The target was a RusA-like Holliday junction resolvase from Microbacteriaceae, or possibly one domain of it, with the sequence: MTLLNEQHQTPGGEFVTVLHFDYPRPPVTANQRLHWAHKAKLTRSVRDATAKLAHRIPELGKCRVELTWFVTTKARRDADNIVPTLKAMCDGLVDAGVVTDDTPDLMVKVMPVIEYVKGGIAHMELRIEKIE

The starting design was an 87-residue helical minibinder: MTEAEREAREMADSFLALSEEEFKRLLERLGVSIDELFDRFSRVYRALVAIAEEEEGAVDDDELNRYSDFAIKIVFRELEEEERARQ

Structure prediction before any mutation:
Amino acid sequence: MTLLNEQHQTPGGEFVTVLHFDYPRPPVTANQRLHWAHKAKLTRSVRDATAKLAHRIPELGKCRVELTWFVTTKARRDADNIVPTLKAMCDGLVDAGVVTDDTPDLMVKVMPVIEYVKGGIAHMELRIEKIE
Amino acid sequence: MTEAEREAREMADSFLALSEEEFKRLLERLGVSIDELFDRFSRVYRALVAIAEEEEGAVDDDELNRYSDFAIKIVFRELEEEERARQ
């Protein structure tokens, strides 16, 4: 896993952090054929990895999160299938204290995005933006 | 669906349908911890998918599930052979 964090201040004064995950594919998907204990283990692993990556993010009060899966091929892919990975990541943000809970009044979760990057490296990024 | 895909699917279905108690008894019979079992599945699965991605490029969800089924079959074959070797 390559750890890469970026922080930006937007013109509106918003705090933005991007967490990089060396996940060429989502670790947990809606369609996976896995034993329930295996799926639970993978979900916990994503949650814990996110909490580690997020340890330096201060408490934001309220945030917006967007998961992007960067892909290097144009296969048909359904963004709905990667929502379980986003859920595990959001639980990890709560574990790290980025927000106190993942309820809608504290965490706005945007539908995951799948973005084609020709000649790039498949991976995932979680964009976390402080909001009012 | 090929005959190999059907066989792997049937084995995976049987495994995925095990009750918690049946699963525990399987682990005991094979002499493997739950962590080692899942580590083996993950390693084989990732290898199969990596090969497929290099050969075909895009791998859709149905193909991923077929490779998951194959990984289950491969890992159990390995564990059964190891168990027999300990006899």
């Amino acid at each position: 896993m390559t750890l890469l964090n970026e922080q930006h201040q937007t013109p509106g004064g918003e705090f933005v952090t991007v967490l990089h995950f060396d996940y060429p594919r989502p670790p947990v998907t809606a369609n996976q054929r896995l034993h329930w204990a295996h799926k639970a283990k993978l979900t916990r692993s994503v949650r814990d990895a996110t909490a580690k990556l997020a340890h330096r993010i201060p408490e934001l009060g309220k945030c917006r999160v967007e998961l992007t899966w960067f892909v290097t091929t144009k296969a048909r892919r359904d963004a709905d299938n990667i929502v379980p990975t986003l859920k595990a990541m959001c639980d990890g943000l709560v574990d790290a204290g980025v927000v106190t809970d993942d309820t809608p009044d504290l965490m706005v979760k945007v539908m995951p995005v799948i973005e084609y990057v020709k000649g790039g490296i498949a991976h995932m990024e979680l964009r976390i933006e402080k909001i009012e | 669906m090929t005959e190999a895909e059907r066989e792997a699917r049937e084995m995976a279905d049987s495994f995925l349908a095990l009750s918690e108690e049946e699963f525990k008894r399987l682990l005991e019979r094979l002499g493997v911890s739950i962590d080692e079992l899942f580590d083996r599945f993950s390693r084989v699965y990732r290898a199969l998918v990596a090969i497929a991605e290099e050969e075909e490029g895009a791998v859709d969800d149905d193909e991923l599930n077929r490779y998951s089924d194959f990984a289950i079959k491969i890992v159990f074959r390995e564990l059964e052979e190891e168990e027999r070797a300990r006899q």

The site combined a target loop running from Arg25 to His35, the following helix bearing Ala37, His38 and Lys41, and a second segment from Thr73 to Asn81. It was rich in basic residues, and the starting binder met them with acidic ones: Glu53 paired with target Arg25, Asp13 and Asp69 with target Arg33, and Asp35 and Asp39 with target Lys41. Binder phenylalanines lay against the two histidines.

None of these binders was made or assayed, and all structures and outcomes were computed. Each round altered the current lead, meaning the best design up to that point, and substitutions were carried forward only where stated.

## Round 1: L64F

Binder Leu64, in helix 4, only grazed target Arg25. Predicted affinity after L64F stood level with that of the starting design. The ring rested against Arg25, as did binder Val49, but binder Glu20 and Ser68 lost their contacts, so gains and losses may have cancelled.

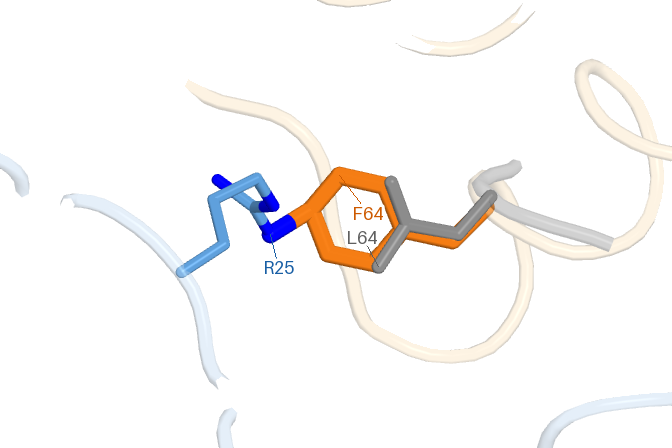
L64F beside target Arg25, with the old side chain in gray, the new one in orange and the target in blue. Dashes in these pictures mark polar contacts in a single prediction; only those that persist from model to model count as bonds in the text.

## Round 2: E53K

Binder Glu53, in helix 3, formed a salt bridge with target Arg25. Following E53K, the complex was predicted to be less stable. The lysine found no lasting partner. Reversing the charge removed an ion pair and placed a cation near an arginine, which probably accounted for the loss.

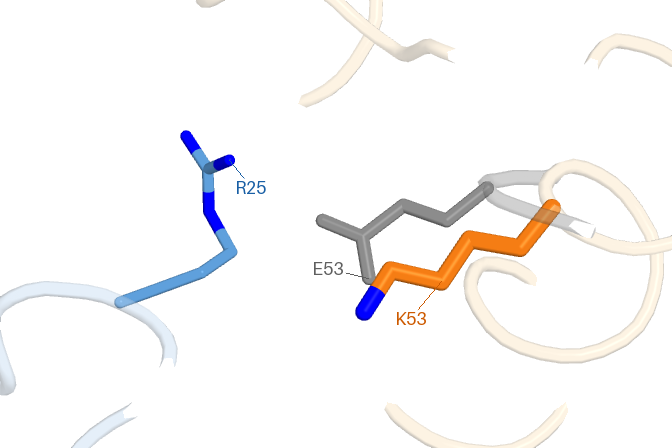
E53K shown with target Arg25.

## Round 3: G57Y

Binder Gly57, in the loop between helices 3 and 4, lay just within reach of target Thr73. When G57Y was introduced, modelled binding was left essentially unchanged. The tyrosine made no persistent contact with the target, suggesting that its added bulk had no surface to settle on.

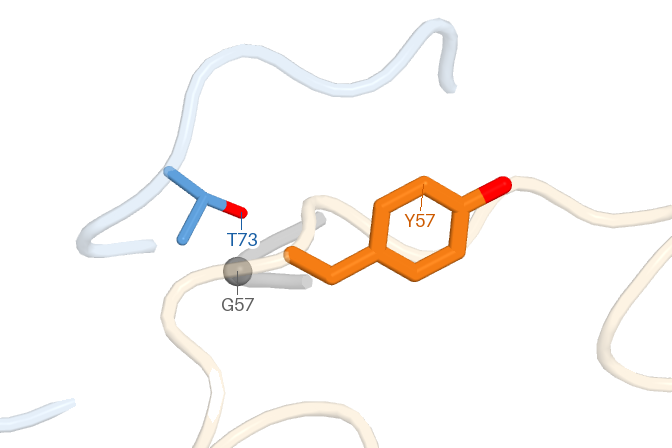
G57Y shown with target Thr73.

## Round 4: D35E and F38M

In binder helix 3, Asp35 formed a salt bridge with target Lys41, while Phe38 lay against target Ala37 and His38. Together, D35E and F38M weakened predicted binding. The glutamate scarcely reached Lys41, and the methionine kept His38 but gave up Ala37, which binder Ile34 now touched. Either the lost ion pair or the lost aromatic face could have been responsible.

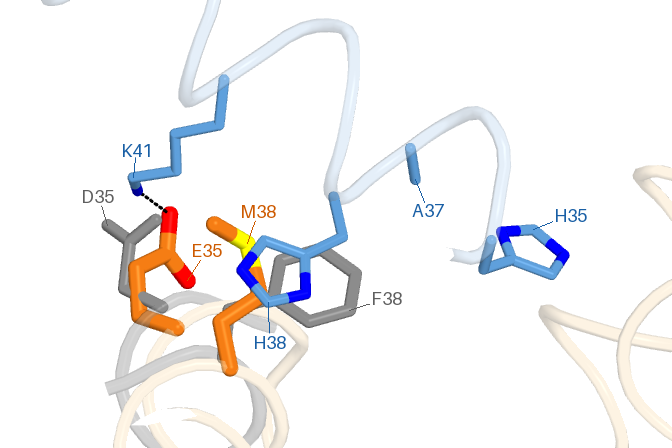
D35E and F38M with target His35, Ala37, His38 and Lys41.

## Round 5: N65D

Binder Asn65, in helix 4, hydrogen-bonded to the backbone of target Asn31 and Arg33 and leaned on the latter residue. The N65D variant was predicted to perform worse than the current lead. Aspartate still touched Arg33, but both hydrogen bonds disappeared, as did one from binder Ser68. A carboxylate resembles an amide in shape yet cannot donate to a backbone carbonyl, a likely reason for the decline.

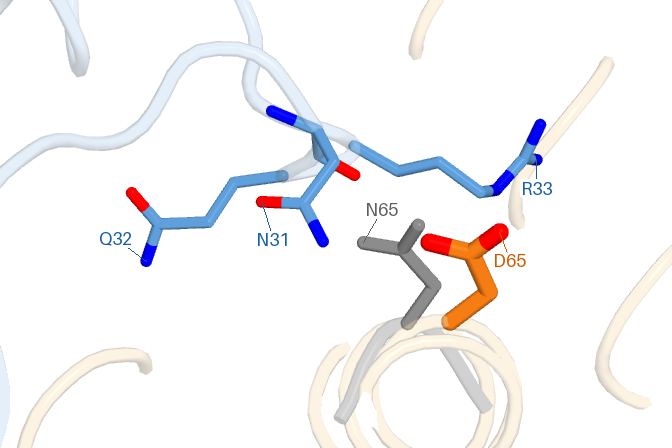
N65D with target Asn31, Gln32 and Arg33.

## Round 6: S68T

Binder Ser68, in helix 4, hydrogen-bonded to the backbone of target Arg33. With S68T, computed binding stayed put. Threonine exchanged that bond for packing against the same residue, and binder Glu20 parted from target Trp36. The serine's hydrogen bond therefore appeared replaceable.

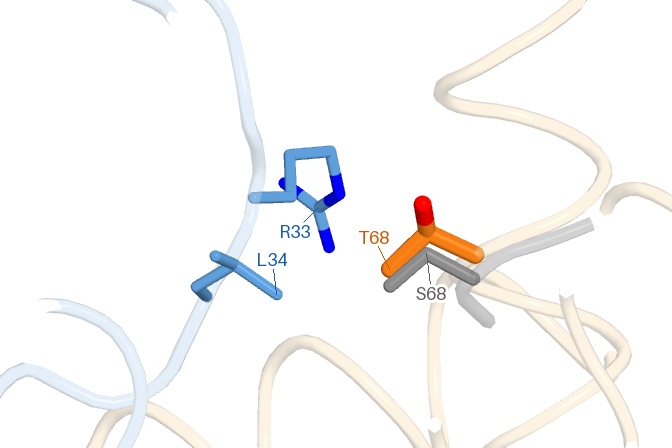
S68T with target Arg33 and Leu34.

## Round 7: K73L

Binder Lys73, further along helix 4, had no consistent contact with the target. Predicted affinity after K73L stood above that of the current lead, and the substitution was kept.

The leucine did not engage the target either, although binder Val49 now met target Arg25 and binder Asp60 met target Arg76. The effect was presumably indirect. Removing a positive charge may have eased the approach to a basic site, or leucine may have steadied the helix.

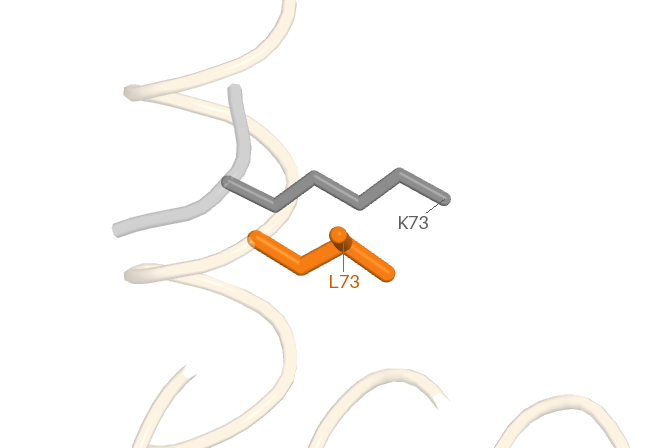
K73L, with no target residue near enough to be drawn.

## Round 8: S42D

In the new lead, Ser42 of helix 3 hydrogen-bonded to target His38. Following S42D, the modelled complex was more stable, and this variant became the current lead.

Aspartate preserved the bond, and its charged oxygen may have been a better partner for the imidazole than a hydroxyl. Other contacts shifted too: binder Leu64 settled against target Arg25, while binder Asp35 went from ion pairing with target Lys41 to simply lying against it.

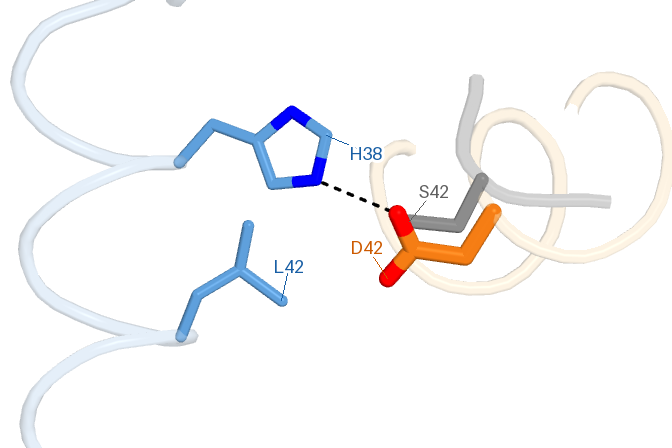
S42D with target His38 and Leu42.

## Round 9: V59L

Val59, in the binder loop, brushed target Arg25 and Ala75. Introducing V59L into the current lead left predicted binding essentially unchanged. Leucine made only a glancing contact with Ala75, so one more carbon apparently buried little extra surface.

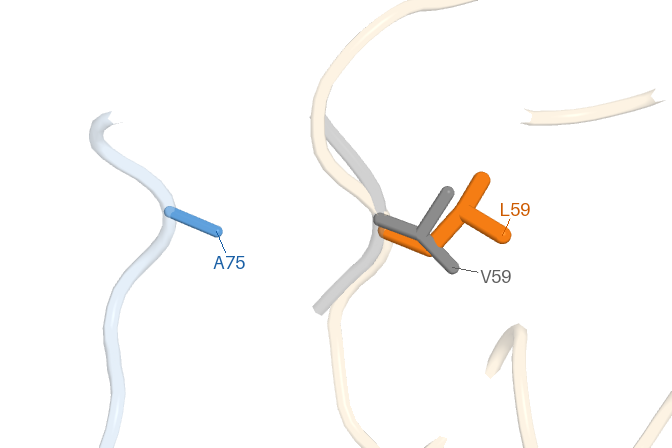
V59L shown with target Ala75.

## Round 10: R43A and S68L

Binder Arg43, in helix 3, had no regular partner on the target, and binder Ser68 by now only skimmed target Arg33. R43A and S68L together strengthened predicted binding, and both were carried forward.

The alanine remained clear of the target, whereas the leucine nestled against target Gln32 and Leu34. New nonpolar packing was one plausible cause and the removal of another positive charge a second. Neither substitution was tried alone, so the credit could not be divided.

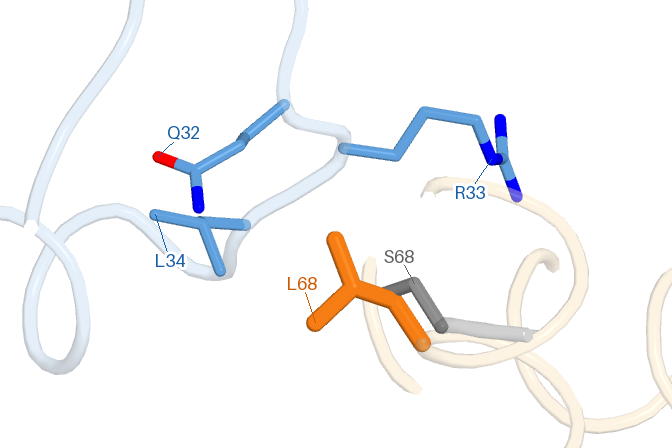
S68L with target Gln32, Arg33 and Leu34.

## Round 11: L26V

Binder Leu26, in helix 2, lay outside the contact surface. The L26V variant was computed to perform on par with the current lead. Valine also stayed out of the interface, and the fold seemed to tolerate the smaller side chain.

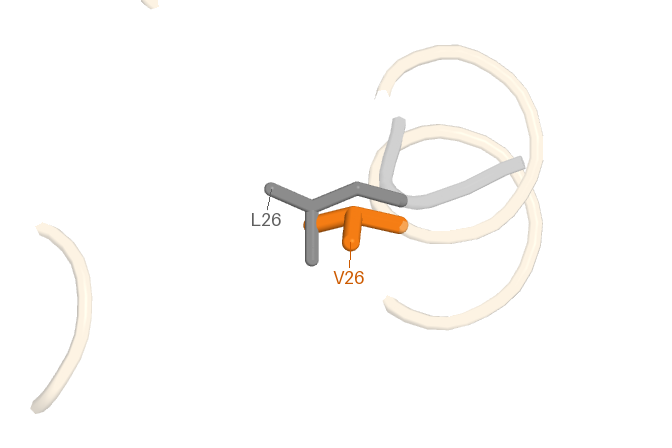
L26V, with no target residue within drawing range.

## Round 12: R9M

Binder Arg9, in helix 1, lay against target Arg33, bringing two positive charges together. With R9M, predicted binding stayed about where it was. Methionine hardly touched Arg33, so any relief from repulsion may have been offset by lost packing.

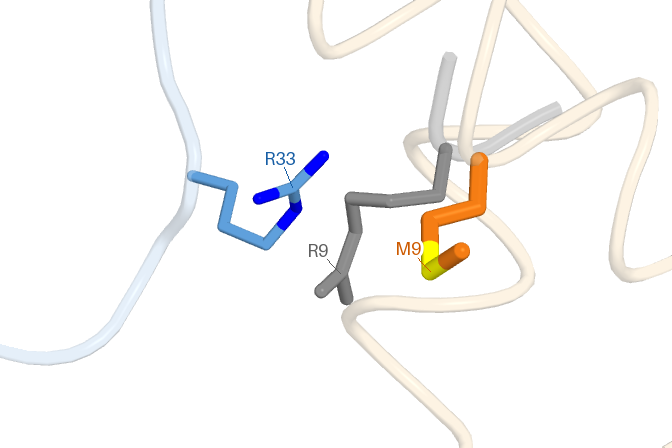
R9M shown with target Arg33.

## Round 13: F15L and F38W

Binder Phe15, in helix 1, rested on target His35, and binder Phe38 now contacted target His35, Ala37, His38 and Lys41. Predicted affinity after F15L and F38W stood far below that of the current lead.

The leucine lost hold of His35, while the tryptophan retained its predecessor's neighbours. Binder Leu16 also separated from target Leu34, and binder Asp35 from target Lys41. The missing ring at position 15, crowding by the larger ring at 38, or both could have caused this large loss.

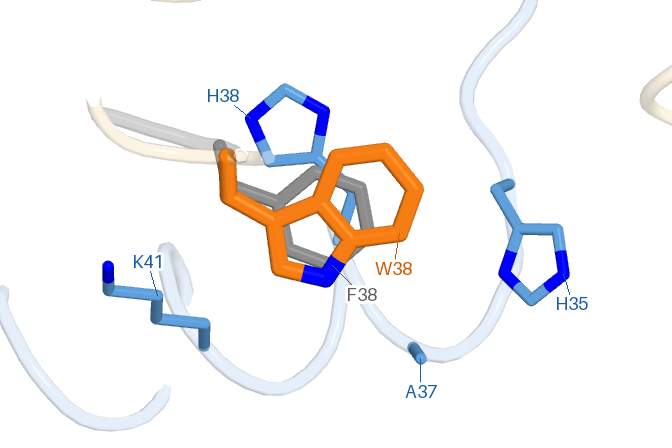
F38W with target His35, Ala37, His38 and Lys41.

## Round 14: V49D

Binder Val49, in helix 3, sat against target Arg25. Following V49D, the complex was predicted to be about equally stable. Aspartate kept the contact and added a salt bridge, amid several shifts elsewhere. The cost of stripping water from a carboxylate may have consumed the gain, particularly as binder Glu53 already offered that arginine a countercharge.

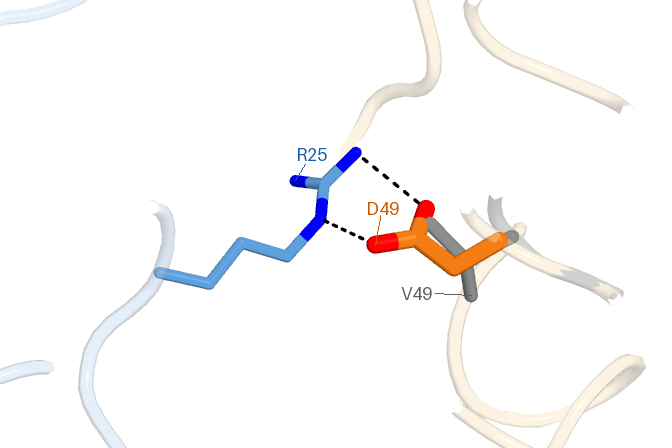
V49D shown with target Arg25.

## Round 15: L16E

Binder Leu16, in helix 1, lay across target Arg33, Leu34 and His35. When L16E was introduced, modelled binding was weakened. Glutamate formed a salt bridge with Arg33 but surrendered the broader packing, and several other contacts lapsed, including that of binder Phe38 with target His35. An ion pair seemed a poor exchange for nonpolar cover of this loop.

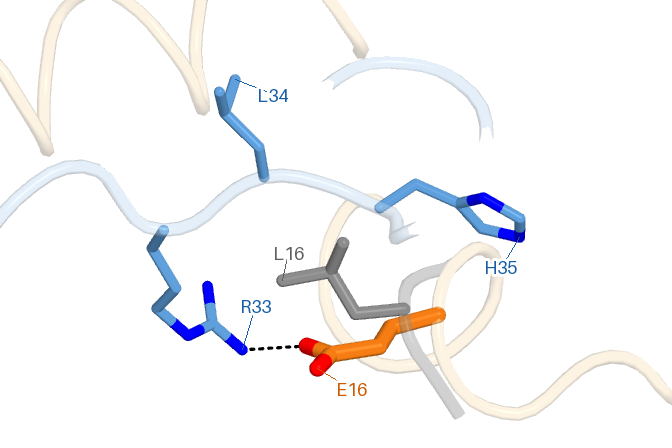
L16E with target Arg33, Leu34 and His35.

## Round 16: I51R

Binder Ile51, in helix 3, made no sustained contact with the target. I51R strengthened predicted binding and was adopted into the current lead.

The arginine likewise had no target partner. Elsewhere, binder Asp60 gained packing and a hydrogen bond to the backbone at target Arg76, while binder Leu16 lost target Leu34. A subtle repositioning of the binder loop was possible, but the contacts did not establish a cause. Since this substitution added a positive charge, net charge alone could not explain the gains so far.

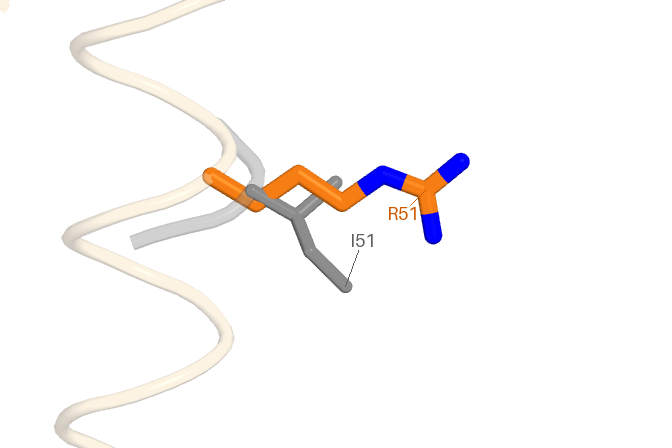
I51R, with no target residue close enough to appear.

## Round 17: D39E

Binder Asp39, in helix 3, formed a salt bridge with target Lys41. The D39E variant was predicted to perform worse than the current lead. Glutamate kept the bridge, and binder Asp35 regained its own to the same lysine, but binder Asp60 released target Arg76. The local contacts offered no explanation, although the longer side chain may have shifted how the binder sat.

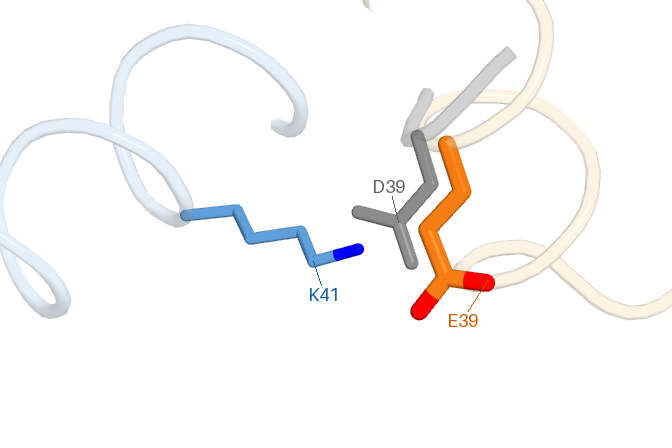
D39E shown with target Lys41.

## Round 18: N65Y

Binder Asn65 still bonded to the backbone of target Asn31 and Arg33, and now lay against both Gln32 and Arg33. With N65Y, computed binding went down. Tyrosine made neither bond and merely grazed Asn31, while binder Leu68 lost target Leu34. The ring was probably too large for a position so close to the target's main chain.

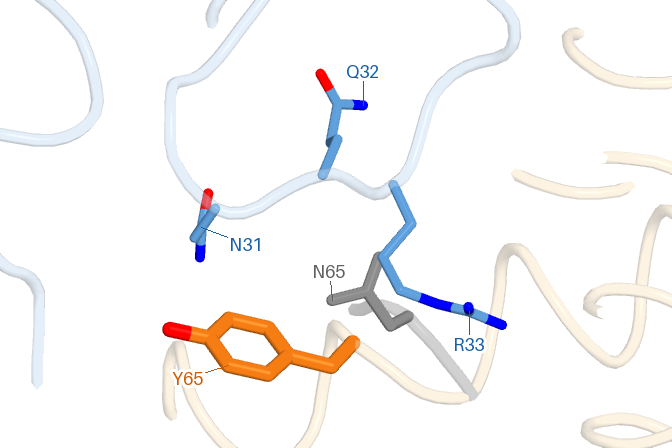
N65Y with target Asn31, Gln32 and Arg33.

## Round 19: N65H

N65H replaced the same binder asparagine, which bridged the backbone of target Asn31 and Arg33. Predicted affinity afterwards stood below that of the current lead. Histidine kept the bond to Asn31 but not the one to Arg33, and binder Asp60 and Asp61 lost their hydrogen bonds to target Arg76. An imidazole can donate a hydrogen bond, but it apparently could not reproduce the geometry of the amide.

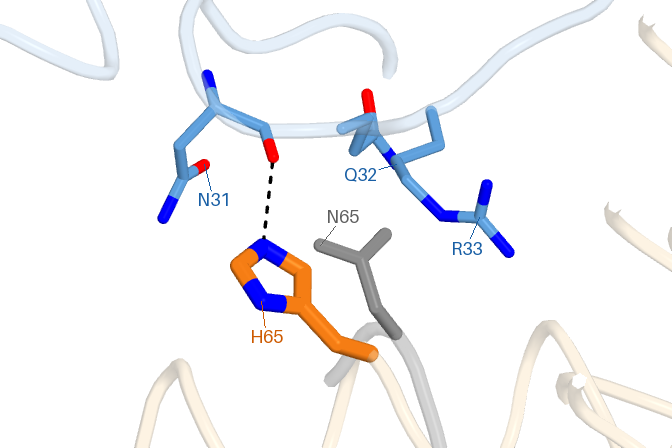
N65H with target Asn31, Gln32 and Arg33.

## The resulting design and what the target favored

The best design overall emerged from round 16 and carried S42D, R43A, I51R, S68L and K73L: MTEAEREAREMADSFLALSEEEFKRLLERLGVSIDELFDRFDAVYRALVARAEEEEGAVDDDELNRYLDFAILIVFRELEEEERARQ

It was predicted to bind far better than the starting design, and its interface was modelled with confidence.

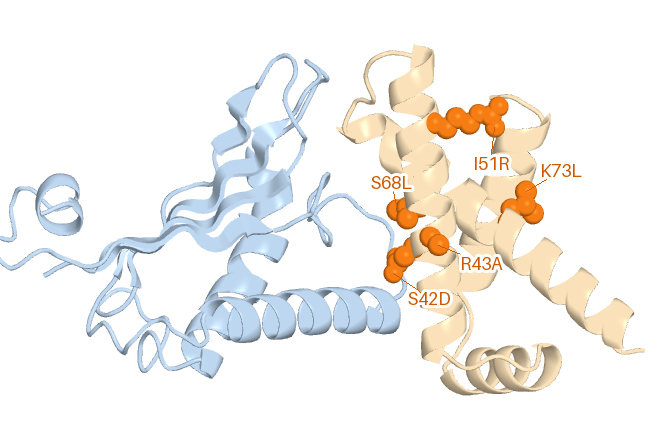
The whole final complex, with the target in pale blue, the binder in pale orange and the side chains that differ from the start as orange spheres.

The predictions favored a binder that held the target's Asn31 to His35 stretch through both backbone hydrogen bonds and nonpolar packing. Asparagine was preferred at binder position 65, where aspartate, tyrosine and histidine each lost the bond to the target's Arg33 backbone. Leucine suited position 16 and, at least alongside R43A, position 68. Binder Phe15, Phe23, Phe38 and Phe41 covered target His35 and His38, and both paired substitutions that disturbed this group lowered predicted binding.

Acidic side chains were favored at particular places: glutamate at binder position 53, facing target Arg25 and Arg77, and aspartate at 39 and 42, facing target Lys41 and His38 respectively. Binder Asp13 and Asp69 paired with target Arg33, and binder Asp60 and Asp61 held the segment around target Arg76, although these four were never varied. Leucine at binder position 73 and arginine at 51 helped without direct contact, so positions outside the interface also deserved attention.

The predictions argued against placing a positive charge at position 53, lengthening the acid at 39, trading the packing at 16 for a charge, or replacing the amide at 65. Extra bulk at 57, 59 or 64 and an additional salt bridge from 49 brought no clear benefit. What they favored was acidic residues of the right reach, arranged around intact nonpolar packing and an asparagine bonded to the target's backbone.